The target is a DUF1488 domain-containing protein from an unclassified Methylobacterium.

Target sequence: MVRINGGKQAMPLDRSQCGTPRVERGGTYLRWVMRDGDDAVTCRILADTLRELFDGPDADAVDLFLGNQSEVEQAAQERYAAMGAPDGVVELEHIDFI

Starting antibody Fv, numbered sequentially along each chain: VH: EVKLHQSGAELVNPGASVKISCKAPGYPFDDPYNEWVKQRPGHGLEWIGEIDEELGEANYNEKFKDKATFTADTSSNTAYMQLSSLTSDDSAVYYCAKDALIYWGQGTTVTVSS VL: DIELTQSPSSMYASLGERVTITCKASQDIKNLLNWFQQKPGKSPKTLIYHADNLADGVPSRFSGSGSGQDYSLIISSLEFEDMGIYYCLQYKSHPFTFGGGTKLELK

Modelled complex:
């Protein structure tokens, strides 16, 4: 843990200000972008994983993401800190939320 | 000010193709997608689709999936839209945009002649 | 497709007046809405993004508000350079869609 005067160390990924989530063709994935400083980092999760996690079996994946955005982003931050973005993508799975 | 630079106006024959370029500055955009928009005189604005220039993945408006093809060259920060099988209905101003349509290019006028 | 209905389609207003333009979406768009101004012969200029954030370099007399399906662009005191056509855009769901536009003219 980095020593702190006046605050906690920030997580490496920040919410983008104007990025928007997208459902990939076919509705299989939800994709959004986060920031590591000046670097855009693509994040992705299966739409069905969102539906399972947030108890919305027929819900729109963008709606589920937006309604649970802080929790999903925190999972992405933690996975990125542990594993980076292999192949340029942070891919979340159900295990990243336990 | 962040500006996108598009290729110049095109006068083309019916049935031909045209390829429009859109060069972005080395600005740290929040969103990797290049957006493409059509404006016919007096007809407002229509979203054609988008391409992620890093991953090469595209999303097309169904209306344009057989008309437009997107490509990108990440090393030059340039996105391209090819319009095929041109008809008079394709005569329009075409814009590119970045960061969820916050930053716009200057527009490229395509005129399909007789 | 999500439809955006702008109101009014055109209007006249006097210098110094407060102007309100509305954009109604056919479903909840979660504040994923931008406002643009377009002057004749020019590309669109972003005024407001994400429903209520003022874009860089845009005068503070412009503001955005709303949530869910109902959004507004407000010009607190109309100036001569504010004439043009105003559009809203939703970017919550593909295909992204624009409102039909509102033409603002000086009275």
């Amino acid at each position: 843990m980095v020593r702190i005067n006046g605050g906690k160390q920030a997580m490496p990924l920040d919410r983008s200000q104007c990025g928007t989530p997208r459902v990939e063709r076919g509705g299989t994935y939800l994709r959004w972008v986060m920031r590591d400083g000046d670097d855009a980092v693509t994040c992705r999760i299966l739409a069905d994983t969102l539906r399972e996690l947030f108890d919305g079996p027929d819900a729109d994946a963008v709606d589920l993401f937006l309604g649970n955005q802080s929790e999903v982003e925190q999972a992405a931050q933690e996975r990125y800190a542990a594993m980076g973005a292999p192949d340029g993508v942070v891919e979340l799975e159900h295990i990243d939320f336990i | 000010e962040v500006k996108l630079h598009q290729s110049g106006a095109e006068l083309v024959n019916p049935g031909a193709s045209v390829k429009i370029s859109c060069k972005a500055p080395g600005y740290p955009f929040d969103d990797p997608y290049n957006e493409w928009v059509k404006q016919r005189p007096g007809h407002g604005l229509e979203w054609i689709g988008e391409i992620d220039e890093e991953l090469g993945e595209a999303n097309y408006n169904e209306k344009f999936k057989d008309k437009a093809t997107f490509t990108a060259d990440t090393s030059s920060n340039t996105a391209y839209m090819q319009l095929s099988s041109l008809t008079s209905d394709d005569s329009a101003v075409y814009y590119c945009a970045k960061d969820a349509l916050i930053y716009w290019g200057q527009g490229t006028t395509v005129t399909v002649s007789s | 497709d999500i439809e955006l209905t702008q109101s009014p389609s055109s209007m006249y207003a006097s210098l110094g007046e407060r102007v309100t333009i509305t954009c109604k979406a056919s479903q909840d768009i979660k504040n994923l809405l931008n406002w643009f101004q377009q002057k004749p012969g020019k590309s669109p200029k972003t005024l407001i993004y994400h429903a209520d954030n003022l874009a860089d370099g845009v005068p503070s007399r412009f503001s955005g508000s709303g949530s869910g399906q109902d959004y507004s662009l407000i010009i607190s005191s109309l100036e001569f350079e504010d004439m043009g056509i105003y559009y809203c855009l939703q970017y919550k769901s593909h295909p992204f869609t624009f409102g039909g536009g509102t033409k603002l003219e000086l009275k």

All structures and binding effects below are calculated, and only experiment could confirm them.

Round 1 changes heavy-chain tyrosine 33 to glutamate and light-chain lysine 92 to arginine. The CDR-H1 tyrosine lies against target Arg22 and hydrogen-bonds to Arg31, while the CDR-L3 lysine touches target Val62 and forms salt bridges with Asp60 and Asp63. Predicted affinity falls sharply. No reliable complex emerges, so neither mutation can be blamed alone, and the starting design remains the incumbent.

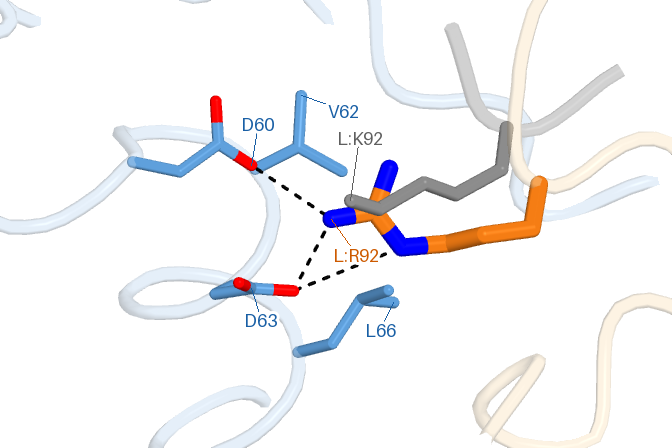
Light-chain lysine 92 to arginine near target Asp60, Val62, Asp63 and Leu66, with the old side chain gray, the new one orange and the target blue. Dashes in these pictures mark polar contacts in a single prediction; the description keeps to bonds found in a majority of the models.

Round 2 changes only heavy-chain tyrosine 33 to lysine, removing the same ring from beside target Arg22 and Arg31. The predicted effect is strongly negative, again without a trustworthy pose. Lysine may be repelled by the arginines, but since glutamate did not help in round 1, the flat aromatic surface is probably what matters.

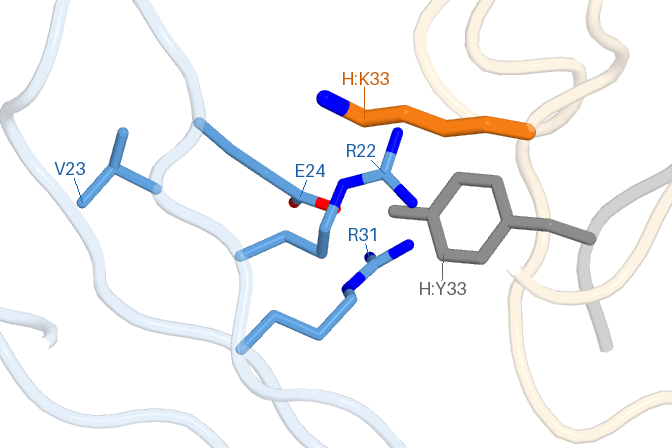
Heavy-chain tyrosine 33 to lysine near target Arg22, Glu24 and Arg31.

Round 3 changes heavy-chain aspartate 31 to histidine and heavy-chain leucine 55 to isoleucine. The aspartate pairs with target Arg22 and hydrogen-bonds to the Thr20 backbone; the CDR-H2 leucine only grazes target Arg31. The pair is computed to be highly unfavorable, and the binding mode becomes uncertain. Loss of the negative charge facing Arg22 is the likelier cause, though it is not tested separately.

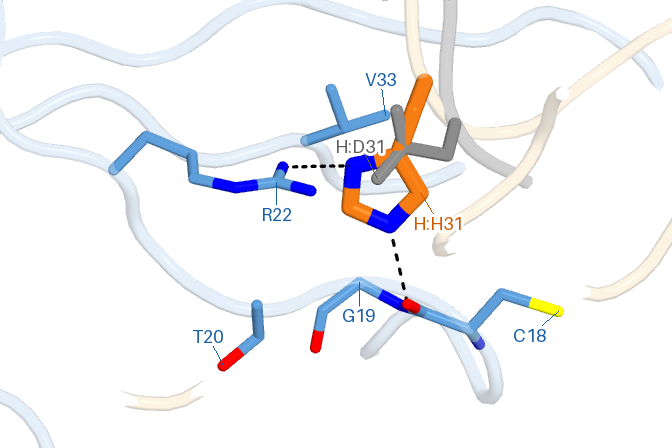
Heavy-chain aspartate 31 to histidine near target Thr20 and Arg22.

Round 4 changes heavy-chain aspartate 31 to glutamate and light-chain lysine 30 to histidine. The aspartate still engages target Thr20 and Arg22, and the CDR-L1 lysine rests on target Asp63 and Leu66. Predicted affinity rises, and both mutations enter the incumbent. Glutamate keeps both polar interactions and also reaches target Gly19, while histidine hydrogen-bonds to Asp63 and stays against Leu66. Either added contact could account for the gain.

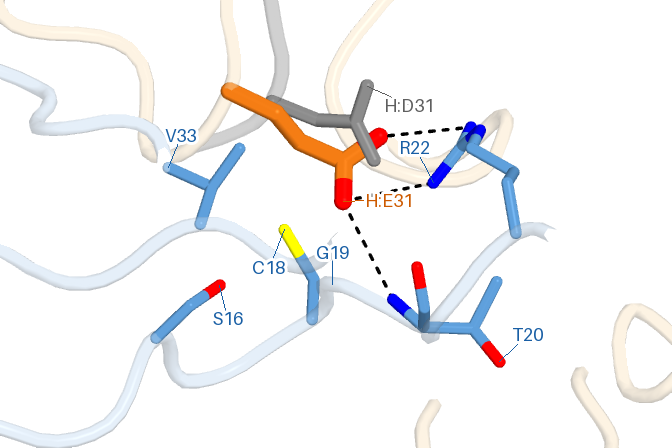
Heavy-chain aspartate 31 to glutamate near target Gly19, Thr20 and Arg22.

Round 5 changes light-chain leucine 33 to isoleucine and light-chain phenylalanine 96 to tryptophan. The leucine has no consistent target contact, and the CDR-L3 phenylalanine just brushes target Thr20 and Arg22. The predicted effect is positive, and both are retained. Isoleucine also makes no lasting contact, but tryptophan settles against Arg22, and heavy-chain Asp30 gains a hydrogen bond to target Ser16. The larger ring plausibly offers the arginine a better cation–π surface.

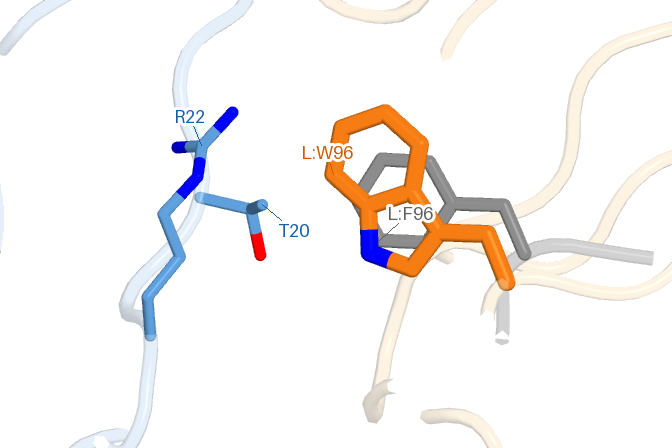
Light-chain phenylalanine 96 to tryptophan near target Thr20 and Arg22.

Round 6 changes heavy-chain phenylalanine 29 to arginine and light-chain tryptophan 96 to phenylalanine. The former residue hydrogen-bonds to target Arg35 through its backbone, and the latter covers target Arg22. Predicted affinity falls, so the incumbent stands. The backbone bond survives, but the smaller ring hardly reaches Arg22, and heavy-chain Glu50 loses close packing with it too. This supports a role for tryptophan, although the new arginine may share the cost.

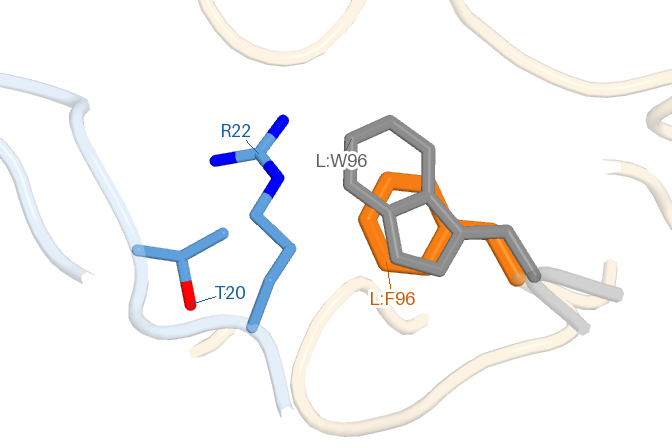
Light-chain tryptophan 96 to phenylalanine near target Thr20 and Arg22.

Round 7 changes heavy-chain aspartate 30 to isoleucine and heavy-chain aspartate 52 to asparagine. Asp30 hydrogen-bonds to target Ser16, Gln17, Cys18 and Arg35, and Asp52 forms a salt bridge with target Arg31. The combination is computed to be favorable and becomes the incumbent. In a shifted pose, isoleucine nestles against target Cys18, Val33 and Ala40, and asparagine hydrogen-bonds to target Glu24. Heavy-chain Leu55 and Glu57 now reach target Glu24 and Arg25, respectively. Covering a nonpolar patch and removing a negative charge near Glu24 may together outweigh the lost bonds.

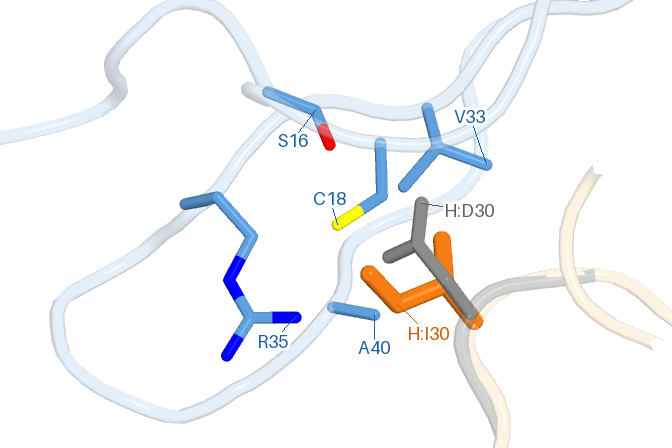
Heavy-chain aspartate 30 to isoleucine near target Cys18, Val33 and Ala40, with the old binder laid onto the new pose.

Round 8 changes heavy-chain isoleucine 30 to leucine and light-chain histidine 30 to serine. The isoleucine covers target Cys18, Val33 and Ala40, and the histidine leans on target Leu66. The predicted effect is severely negative. Leucine keeps only Ala40 of that patch, adding a backbone bond to target Arg31, and serine scarcely meets Leu66. The pose moves, detaching heavy-chain Glu31 from target Gly19, Thr20 and Arg22. Isoleucine's branching may help hold the loop in place, but serine could also contribute.

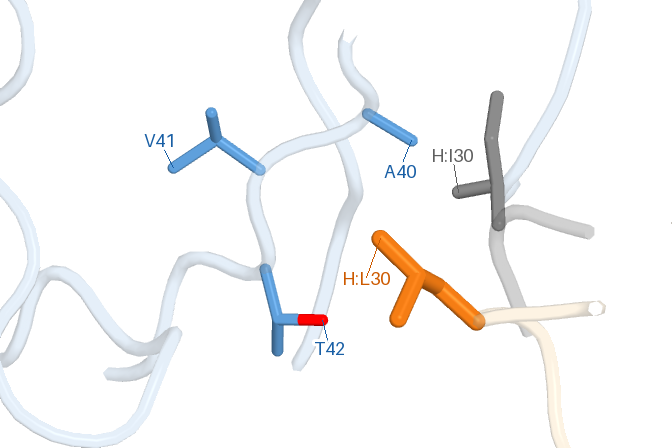
Heavy-chain isoleucine 30 to leucine near target Ala40, Val41 and Thr42, with the old binder laid onto the new pose.

Round 9 changes heavy-chain proline 32 to tyrosine and light-chain histidine 50 to alanine. The proline sits against target Arg31, and the CDR-L2 histidine lightly touches target Gln17. Predicted affinity falls steeply. Tyrosine only skims target Arg31 and Thr42, and although alanine contacts Gln17, light-chain Asn53 and Tyr91 lose their hydrogen bonds to target Gln17 and Thr20. Proline's rigidity may be needed to shape CDR-H1.

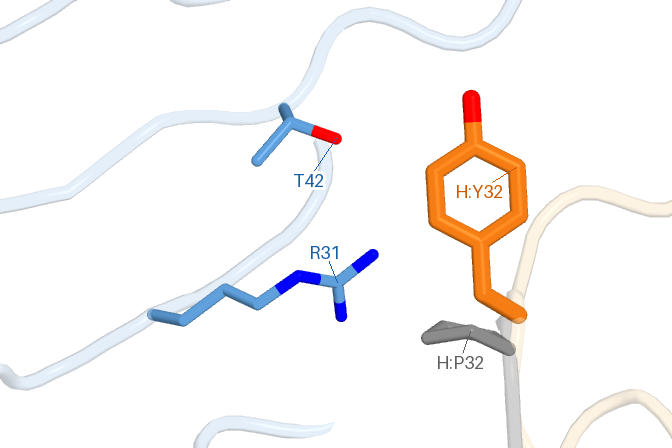
Heavy-chain proline 32 to tyrosine near target Arg31 and Thr42.

Round 10 changes light-chain histidine 50 to aspartate and light-chain asparagine 53 to glutamine. The histidine borders target Gln17, to which the asparagine hydrogen-bonds. These mutations are computed to be very unfavorable. Aspartate bonds to the target Cys18 backbone, but glutamine finds no stable partner, and heavy-chain Ile30 and Glu31 lose contact with target Cys18 and Gly19. The new hydrogen bonds here and nearby apparently do not repay a disturbed fit around this loop.

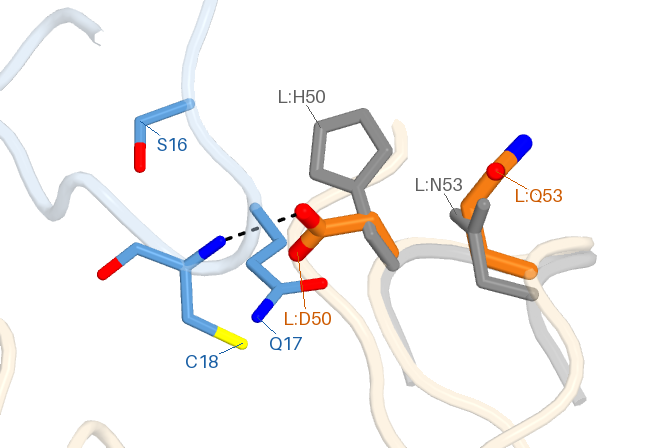
Light-chain histidine 50 to aspartate and asparagine 53 to glutamine near target Ser16, Gln17 and Cys18.

Round 11 changes heavy-chain alanine 100 to serine in CDR-H3, where the alanine makes marginal contact with target Gly19. Predicted affinity rises, and serine joins the incumbent. It approaches target Gly19, Thr20 and Arg22 only loosely. A small hydroxyl may suit these polar surroundings, but the contacts do not explain the gain.

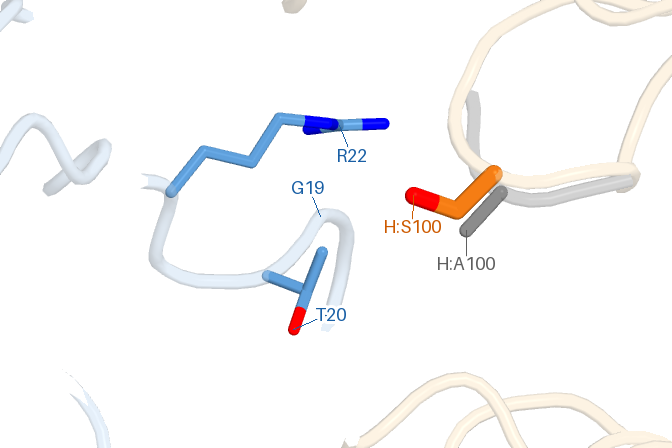
Heavy-chain alanine 100 to serine near target Gly19, Thr20 and Arg22.

Round 12 changes heavy-chain proline 32 to alanine and heavy-chain leucine 55 to glutamate, residues that rest against target Arg31 and Glu24, respectively. The predicted effect is large and negative. Alanine hardly touches Arg31, and glutamate gains a salt bridge with target Arg44 but lies close to the like-charged Glu24. As the pose shifts, heavy-chain Ile30 leaves target Ala40 and light-chain Leu32 leaves target Leu66. Charge repulsion and a looser CDR-H1 are both plausible causes.

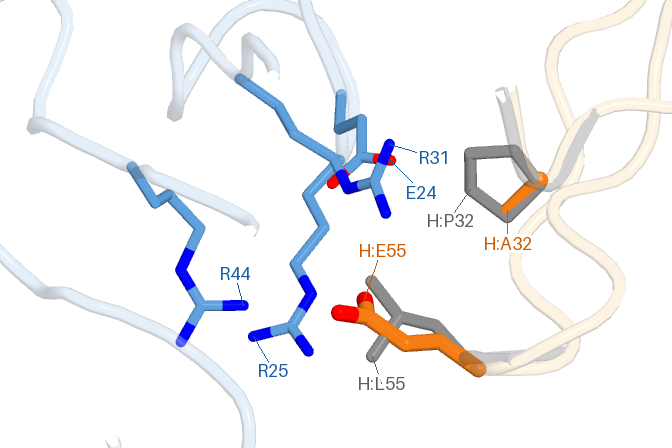
Heavy-chain leucine 55 to glutamate and proline 32 to alanine near target Glu24, Arg31 and Arg44, with the old binder laid onto the new pose.

Round 13 changes light-chain histidine 30 to valine and light-chain tyrosine 49 to glutamine. The histidine contacts target Leu66, and the framework tyrosine lies along target Gln17 and Cys18. Predicted affinity falls. Valine loses Leu66, glutamine retains only faint contact, and light-chain His50 gives up a hydrogen bond to Gln17. Both replacements probably cover less surface than the rings did.

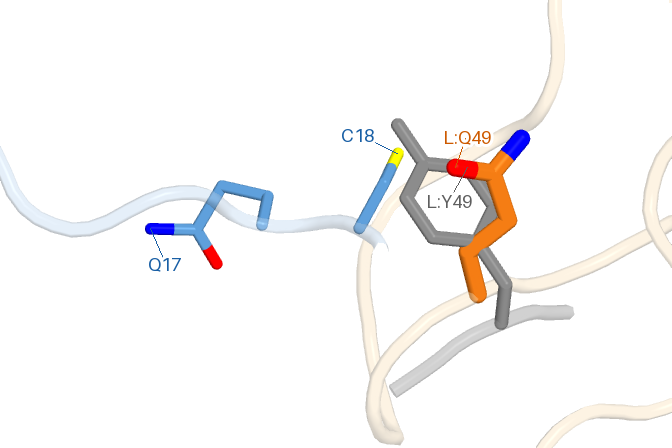
Light-chain tyrosine 49 to glutamine near target Gln17 and Cys18.

Round 14 changes heavy-chain isoleucine 102 to valine and light-chain histidine 30 to phenylalanine. The CDR-H3 isoleucine abuts target Cys18, and the histidine target Leu66. The predicted effect is about neutral, and the incumbent is kept. Valine draws back from Cys18, while phenylalanine preserves the Leu66 contact. Either ring seems able to serve there, unless opposing effects cancel.

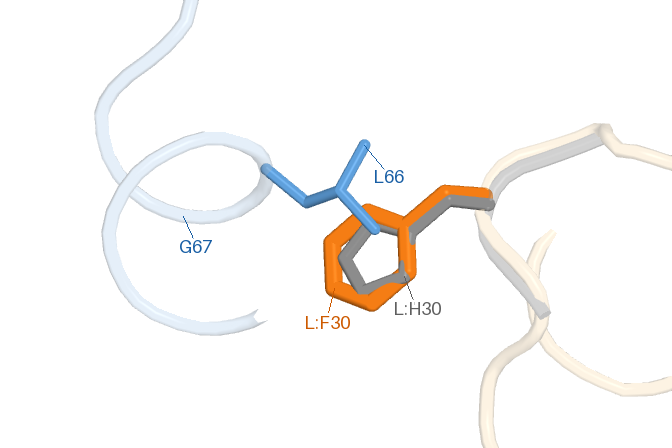
Light-chain histidine 30 to phenylalanine near target Leu66 and Gly67.

Round 15 changes heavy-chain glutamate 35 to aspartate and heavy-chain leucine 55 to isoleucine. The glutamate forms a salt bridge with target Arg22, and the leucine lies against target Glu24. The pair is computed to be unfavorable. Aspartate keeps the salt bridge, but heavy-chain Glu50 fits less closely against Arg22, and isoleucine trades Glu24 for a glancing contact with target Arg25. Poorer packing at either site may outweigh the hydrogen bonds gained nearby.

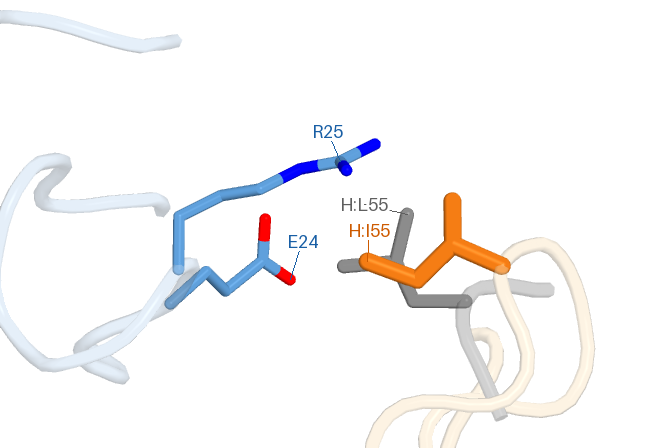
Heavy-chain leucine 55 to isoleucine near target Glu24 and Arg25.

The best design is the incumbent from round 11, with a confidently modelled interface and predicted affinity far above the start. It carries the mutations to heavy-chain Ile30, Glu31, Asn52 and Ser100 and light-chain His30, Ile33 and Trp96.

Final sequence: VH: EVKLHQSGAELVNPGASVKISCKAPGYPFIEPYNEWVKQRPGHGLEWIGEINEELGEANYNEKFKDKATFTADTSSNTAYMQLSSLTSDDSAVYYCAKDSLIYWGQGTTVTVSS VL: DIELTQSPSSMYASLGERVTITCKASQDIHNLINWFQQKPGKSPKTLIYHADNLADGVPSRFSGSGSGQDYSLIISSLEFEDMGIYYCLQYKSHPWTFGGGTKLELK

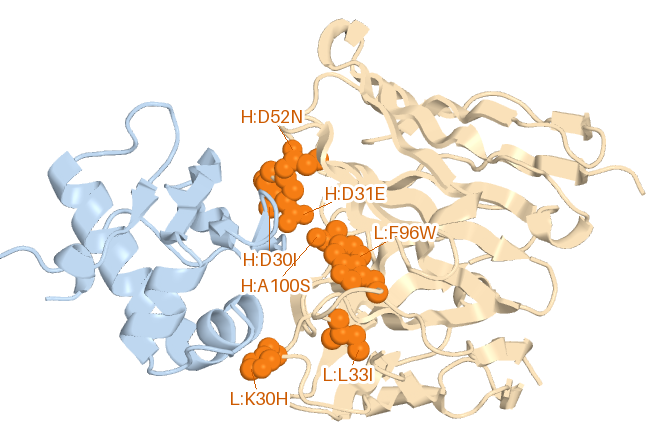
The final complex, with the target pale blue, the binder pale orange and side chains that differ from the start as orange spheres.

The predictions favor a binder that surrounds target Arg22 with acids (heavy-chain Glu31, Glu35 and Glu50) and aromatic rings (heavy-chain Tyr33 and light-chain Trp96), with a small serine nearby at heavy-chain 100. They favor isoleucine at heavy-chain 30 over target Cys18, Val33 and Ala40, and neutral heavy-chain Asn52 and Leu55 beside target Glu24. Light-chain Tyr49, His50 and Asn53 hold target Gln17, light-chain Lys92 pairs with target Asp63, and a ring at light-chain 30 suits target Leu66.

The clearest thing to avoid is lysine in place of heavy-chain Tyr33. On the evidence of paired mutations, the predictions also disfavor losing the acid at heavy-chain 31, replacing heavy-chain Pro32, placing an acid beside target Glu24, and shrinking the rings at light-chain 30, 49 or 96.